# Side-chain swaps in a minibinder against an Apibacter Rieske protein

The target was a Rieske domain-containing protein from Apibacter.

Target sequence: MIKKNINLFLFFLIFSLFTHCTNGDKTISCFPNTSINVALDLGLPSNQNLASINGYVYVPAGPLSGTRGLIVINTSQGFVAYDRNAPHICPSESSTLEVVDDFYILCPDDGAQWLFNGQPIGDKAAGRPPKSYPAQLIGNMVYINYN

Starting minibinder: GIVLLIIEFTVLQKISEEQEEEIMQKIRRILHKLLGDEIEQEIKKAKPGIFILYVKVKKEKGEETFNVAIALIDFVTRKMGLSFEYEFEVEDLN

Co-folded model of the target and the binder:
Amino acid sequence: MIKKNINLFLFFLIFSLFTHCTNGDKTISCFPNTSINVALDLGLPSNQNLASINGYVYVPAGPLSGTRGLIVINTSQGFVAYDRNAPHICPSESSTLEVVDDFYILCPDDGAQWLFNGQPIGDKAAGRPPKSYPAQLIGNMVYINYN
Amino acid sequence: GIVLLIIEFTVLQKISEEQEEEIMQKIRRILHKLLGDEIEQEIKKAKPGIFILYVKVKKEKGEETFNVAIALIDFVTRKMGLSFEYEFEVEDLN
């Protein structure tokens, strides 16, 4: 007959295994959940603007580039890739983000605005930056990958 | 509360009076377009190539407004092939 032992060492240590489960994603619930897998060749004429600081391109919508496409920007802090779906309202043609004056990002639907580093300008986006995806320059290619 | 942002920036290259006016007009126009109803702004030339941008804004918007102003100065100067240095002060206006 096996004797059962009372073990007082069993603490709630299981909870400490999930120490960091935050996603910095501040998009609304109707925001599309898509995989991103895009490669941009800086040697192509269509991508030449990405060679200069504050240069940008639009990536067309597609199965691996978001339902409204991307804005990819060469910032002084590195390349950034933003989903063109606005982070704060449900997707539509009128809420598709645009670059204005080569300087800032605009949601045409409500006039929400952001700097290229994702900082909101004013209160219309309720503190939500555009949804960003990892972007890396490797050689002459900008790779954007998100699952 | 209201704060006064005082941003003095110096263009490092020699530039003409025409270029000085272009810098000021572009900053004035774009800053108004972005923040128009939420700020009061004035930009002046203090000396050749040295400018002072004054911005009154709600205290809770001070950091945001400062970041917009610096980004805008950088954008305008870089577009013209210029570089700059800056200093700033913040005054609390009762």

All structures and binding effects here are computed predictions, not experimental measurements.

## E64->P

The binder's E64, in helix 2, packed against target I121 and hydrogen-bonded to the backbone of target G122. Following E64->P, the binder was predicted to bind much more weakly. The pose shifted, and proline's backbone hydrogen-bonded to target Q119 instead. Losing the glutamate's contacts probably mattered here.

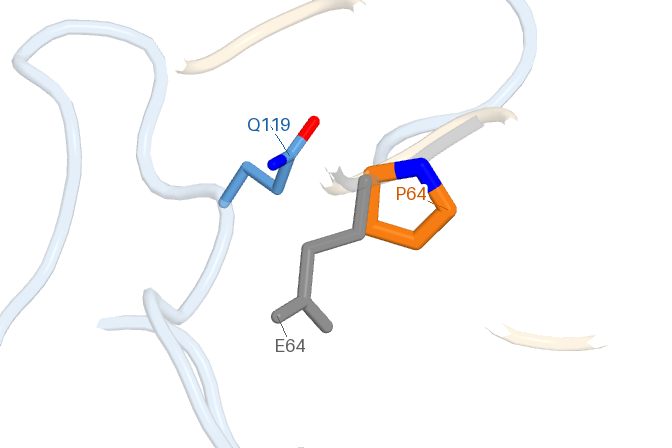
E64->P near target Q119, with the old binder overlaid on the new pose (old side chain gray, new orange, target residues blue). The close-ups each come from a single predicted structure, whose polar contacts are dashed; some don't hold up in repeat predictions, and the text doesn't count them.

## K33->R/F75->Y

Binder K33, in helix 1, formed a salt bridge with target D101, while F75, in helix 2, rested on target D102 and F103. For predicted binding, this pair was very harmful. R33 kept the bridge, but Y75 lay against D101 and F103 in a shifted pose. Binder I30 left target F103 and binder L34 left target I121, suggesting disrupted hydrophobic packing that could not be blamed on either swap alone.

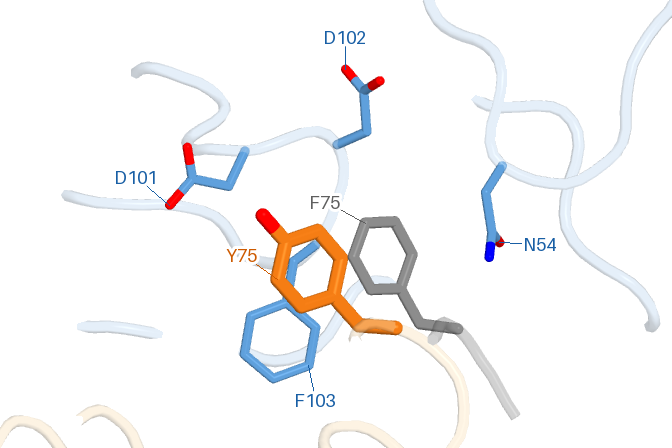
F75->Y with target N54, D101, D102 and F103.

## K33->R/K61->A

This mutant changed two binder lysines: K33, paired with target D101, and the loop residue K61, paired with target D123. Our model suggested that recognition was essentially unaffected, and neither swap was kept. The pose moved, R33 bridged to and packed against D101, and A61 made no lasting contact. The D123 bridge seemed dispensable, unless R33 compensated for it.

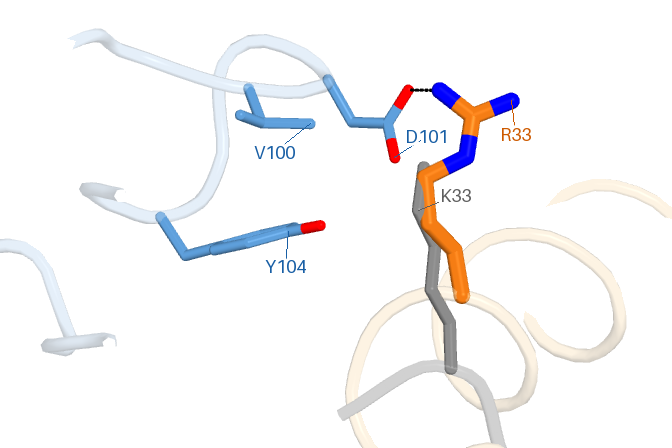
K33->R with target V100, D101 and Y104.

## V68->E

Binder V68, in helix 2, nestled against target L115 and I121. Introducing V68->E lowered predicted binding sharply, and the model could not place the binder reliably. Burying a carboxylate between greasy side chains would cost it its surrounding water, a likely explanation.

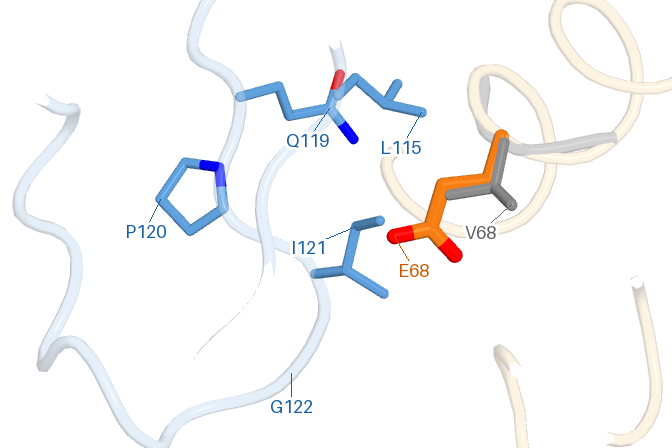
V68->E, overlaid on the earlier pose, with target L115, Q119, I121 and G122.

## L34->D

Binder L34, in the loop after helix 1, touched target F103, Y104 and I121. Following L34->D, predicted binding was far weaker, with no trustworthy pose. A short, charged aspartate presumably could not replace leucine against these aromatic and aliphatic surfaces.

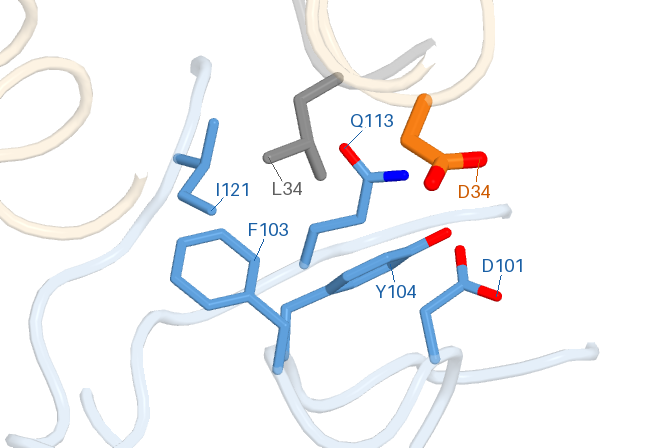
L34->D, overlaid on the earlier pose, with target F103, Y104 and I121.

## K61->R

Binder K61 still held its salt bridge to target D123. For predicted binding, K61->R was beneficial, and this mutant became the best design so far. Although arginine preserved the positive charge, it lost the bridge and only grazed target G122. The contacts did not explain the gain.

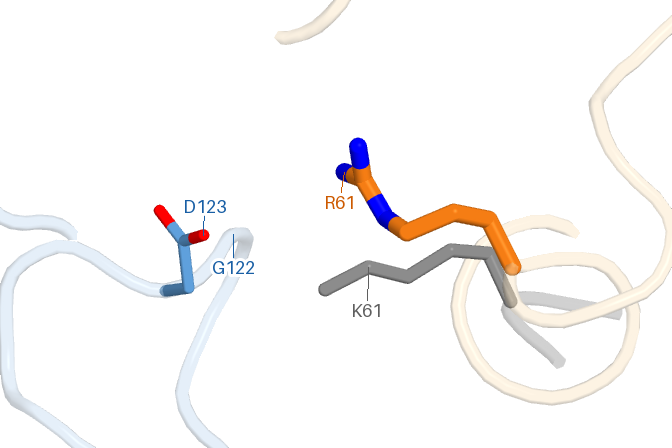
K61->R with target G122 and D123.

## E64->P with R61 in place

Proline again replaced binder E64, which lay against target I121 and bonded to the G122 backbone. Our model suggested that the swap severely hindered recognition. P64 again found target Q119 as the pose shifted. Binder I30 lost target F103, K33 lost its bridge to target D101, and binder E38 approached the like-charged target D123. The cost seemingly spread well beyond the swapped residue.

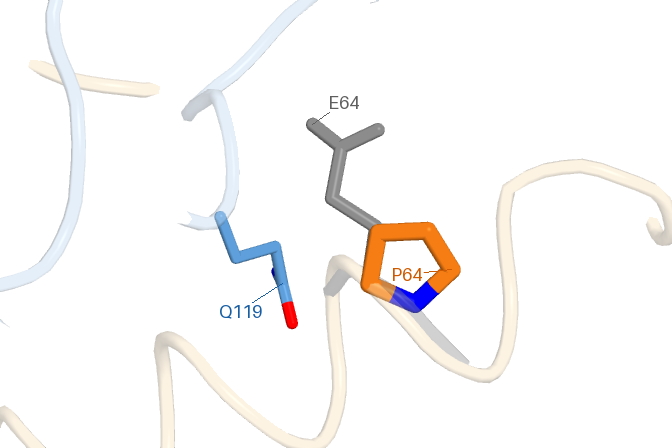
E64->P near target Q119, with the old binder overlaid on the new pose.

## E64->R

This swap reversed the charge of binder E64, beside target I121 and G122. Introducing it greatly lowered predicted binding. Yet R64 looked well connected, hydrogen-bonding to target Q119 and G122, packing on G122 and pairing with D123, which binder R61 also reached. The shifted pose lacked this position's I121 packing and brought binder E38 near D123, which may have outweighed the new bonds.

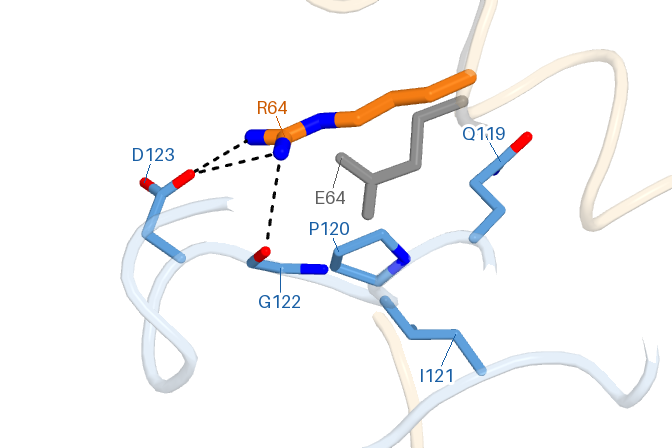
E64->R with target Q119, I121, G122 and D123.

## E64->R/L72->K

The same reversal at binder E64, next to target I121 and G122, was joined by a swap at binder L72, which packed against target F103 from helix 2. Following both swaps, predicted binding was much weaker, and no dependable pose emerged. Lysine's charge probably suited the aromatic ring poorly, but E64->R had been very damaging alone, so the share due to L72->K was uncertain.

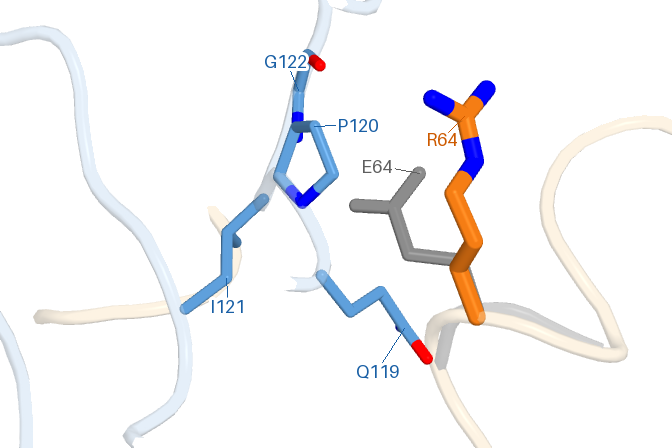
E64->R, overlaid on the earlier pose, with target Q119, I121 and G122.

## L35->D

The binder's loop residue L35 only brushed target I121 by now. For predicted binding, L35->D was beneficial, and it joined R61 in the best design so far. In a shifted pose, D35 packed against target K124 and made backbone hydrogen bonds with target Q113 and G122. Binder K33 also reached Q113, and R61 paired with target D123, although binder D37 drew near that same negative charge and E64 left target I121. Trading a marginal greasy contact for polar ones beside a lysine plausibly seated the loop better.

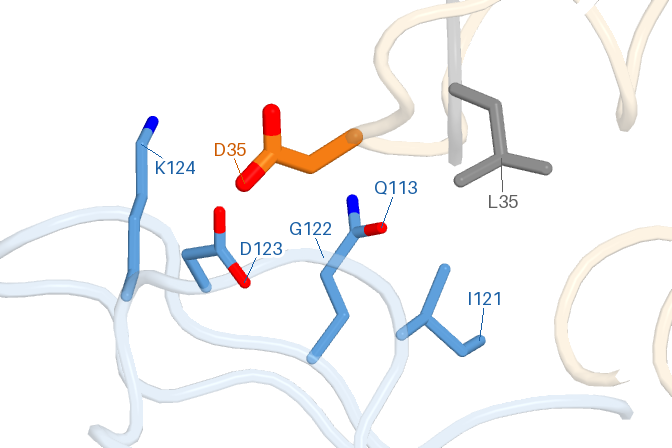
L35->D with target Q113, G122 and K124, with the old binder overlaid on the new pose.

## F75->Y

Binder F75, lying on target D102 and F103, now gained a hydroxyl with no accompanying swap. Our model suggested that this hindered recognition, so it was dropped. Y75 retained both packing partners and added a hydrogen bond to the backbone of target D101. The contacts offered no clear reason for the loss, though the longer side chain may have fitted less comfortably.

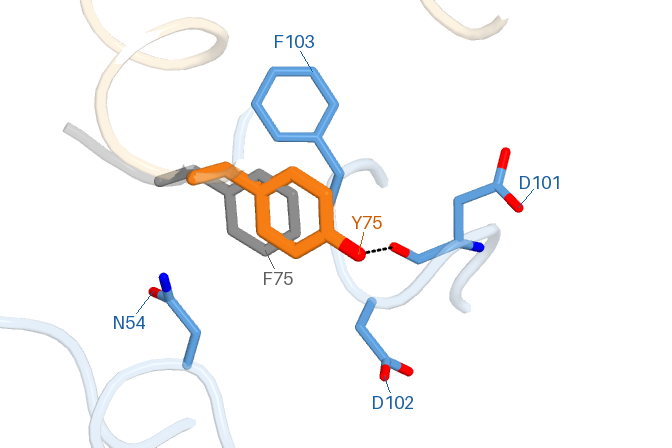
F75->Y with target N54, D101, D102 and F103.

## F75->L

Leucine next replaced the ring of binder F75 against target D102 and F103. Introducing it lowered predicted binding steeply. L75 touched target N54 and F103, and the pose shifted. Binder E64 regained target I121 and V68 reached F103, but L34 lost I121, D35 lost its bond to target G122, and R61 lost target D123. A flat ring may have held helix 2 in a position that a branched side chain could not.

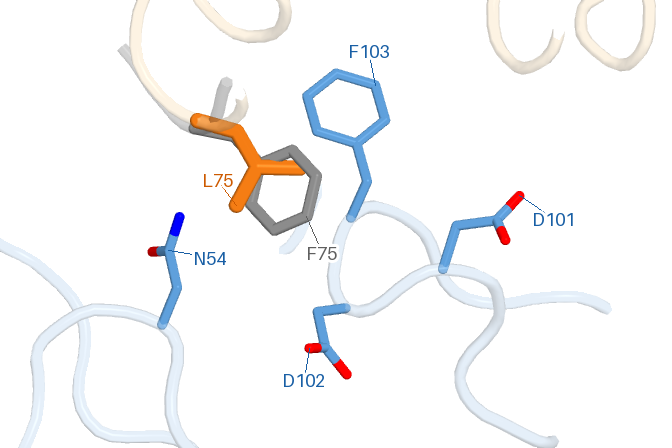
F75->L with target N54, D101, D102 and F103.

## E85->L

Binder E85, in strand 4, had no steady contact with the target. Following E85->L, the binder was predicted to bind more weakly, and the swap was discarded. Leucine made no steady contact either, so the interface did not account for the result. An effect on the binder's own fold or charge was possible.

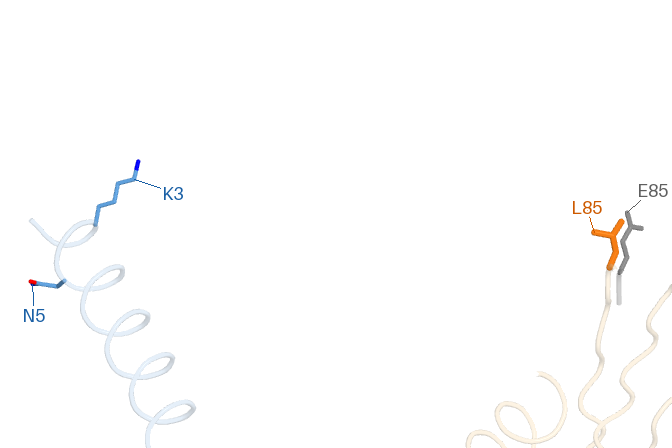
E85->L with target K3 and N5.

## L34->Y

Binder L34 was now packed against target Y104 and I121. For predicted binding, L34->Y was very harmful, leaving no credible pose. Tyrosine offered plenty of nonpolar surface, but its rigid, bulkier ring probably did not fit the space leucine occupied.

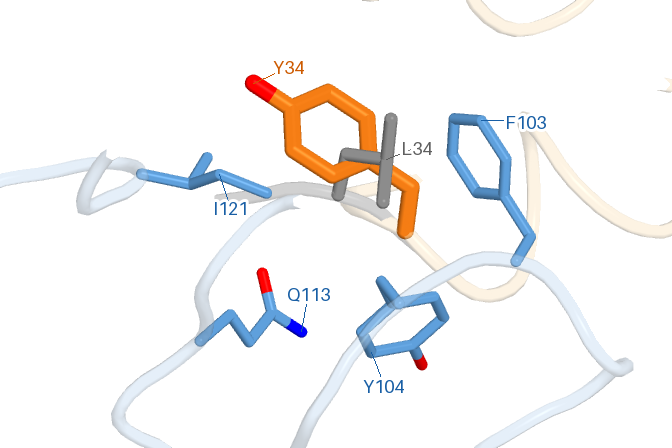
L34->Y with target F103, Y104, Q113 and I121.

## L82->A/S83->F

Neither L82 nor S83, both in a binder loop, touched the target consistently. Our model suggested that swapping them made little difference to recognition, and the pair was not kept. The new residues also formed no lasting contacts, which likely explained the tolerance. Binder D37 moved away from target D123 without evident benefit.

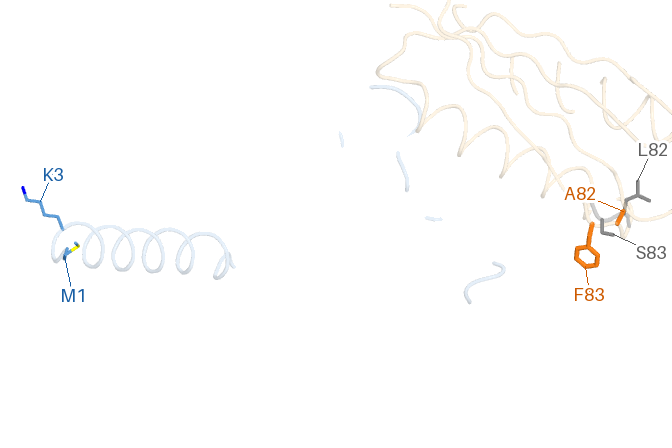
L82->A/S83->F with target M1 and K3.

## I30->M

Binder I30, in helix 1, leaned on target D101 and F103. Introducing I30->M lowered predicted binding substantially. M30 kept only F103, and the pose shifted. Binder E64 recovered target I121 and D37 moved clear of target D123, but binder D35 lost its contacts with target G122 and K124. Flexible methionine perhaps braced the helix less well than compact, branched isoleucine.

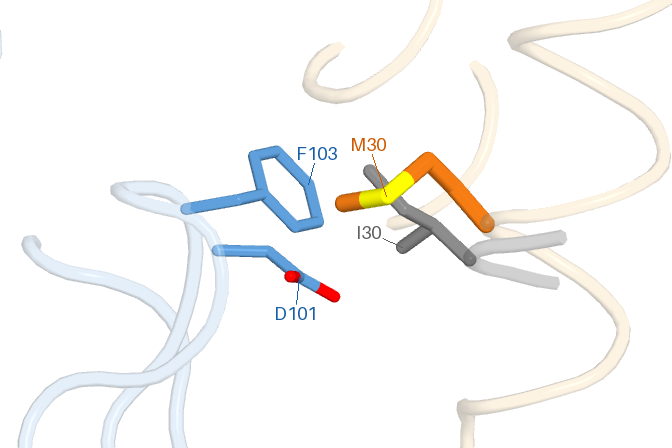
I30->M with target D101 and F103.

## L34->A

This swap trimmed binder L34, against target Y104 and I121, to a methyl side chain. Following L34->A, predicted binding was far weaker, and the pose could not be established. Alanine probably left a gap. Taken with the aspartate and tyrosine mutants, this suggested that the site needed both leucine's size and its nonpolar character.

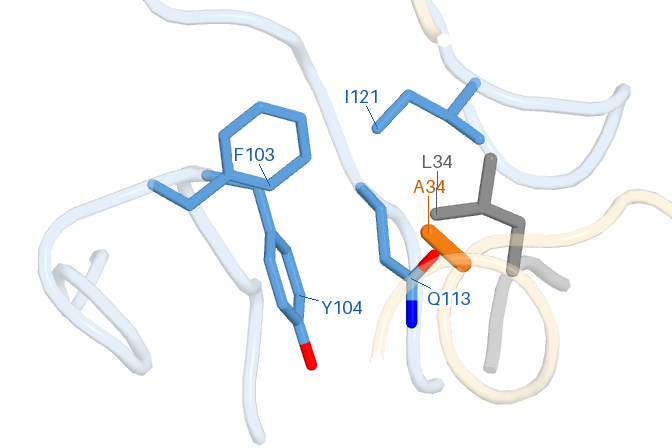
L34->A with target F103, Y104, Q113 and I121.

## E64->P/F75->H

Binder E64 now only hydrogen-bonded to the backbone of target G122, while F75 still lay on target D102 and F103. For predicted binding, the pair was beneficial, and both swaps were kept. P64's backbone bonded to target Q119. H75 preserved the ring's packing and bonded to the backbone of target D101. As the pose shifted, binder D35 gave up its G122 bond and its packing on target K124, while binder D37 moved away from target D123.

Proline may have been tolerable now because E64 had already lost its packing on target I121. Histidine may have supplied a ring and a hydrogen bond without tyrosine's length. Neither swap was tested alone in this background, so neither could be credited separately.

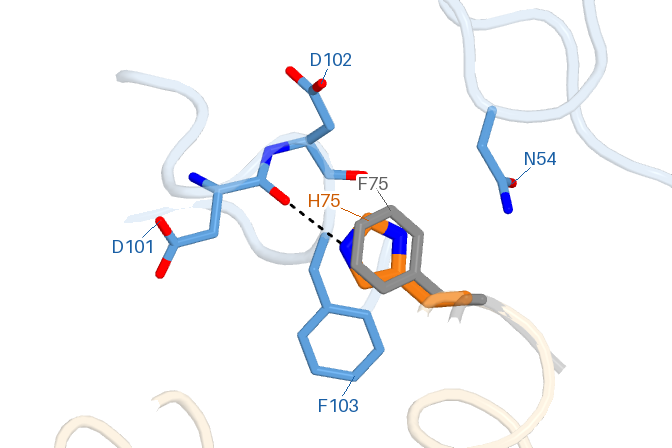
F75->H with target N54, D101, D102 and F103.

## The resulting design

The best design overall carried L35->D/K61->R/E64->P/F75->H. It had a confidently modelled interface and was predicted to bind far better than the starting binder.

Final sequence: GIVLLIIEFTVLQKISEEQEEEIMQKIRRILHKLDGDEIEQEIKKAKPGIFILYVKVKKERGEPTFNVAIALIDHVTRKMGLSFEYEFEVEDLN

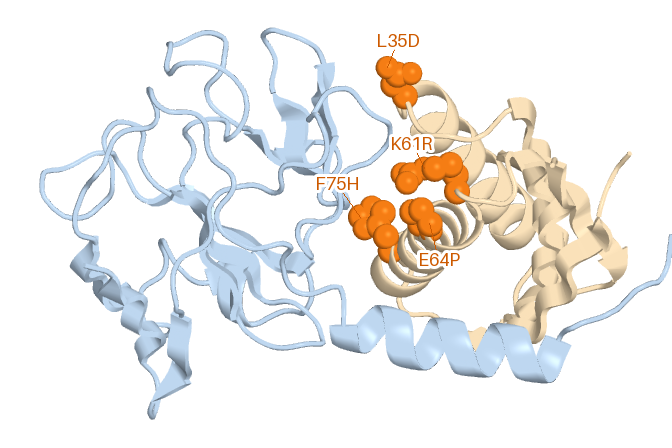
The whole final complex, with the target pale blue, the binder pale orange and side chains that differ from the start as orange spheres.

## What this target wants from a binder

The predictions favored close nonpolar packing on target F103, Y104, L115 and I121, supplied by binder I30, L34, V68, A71 and L72. Shape seemed to matter as much as greasiness: leucine was preferred at 34 and isoleucine at 30. At 75, they favored a compact ring, phenylalanine or, together with P64, histidine.

Around that patch, the favored design matched the target's charges. Binder R29 and K33 paired with target D101, binder K79 with target D102, and binder D35 with target K124. Backbone hydrogen bonds tied binder K33 and D35 to target Q113, while binder P64 and N67 bonded to target Q119. Binder R78, F88 and E89 also met target I53, L10 and K4, respectively, though these contacts were never tested. Arginine was preferred at 61 for unclear reasons.

The predictions argued against charge at binder positions 34 and 68, and possibly 72, against resizing L34, and against tyrosine or leucine at 75. Arginine at 64 was disfavored despite its new bonds, and proline there was favored only in the company of D35 and H75.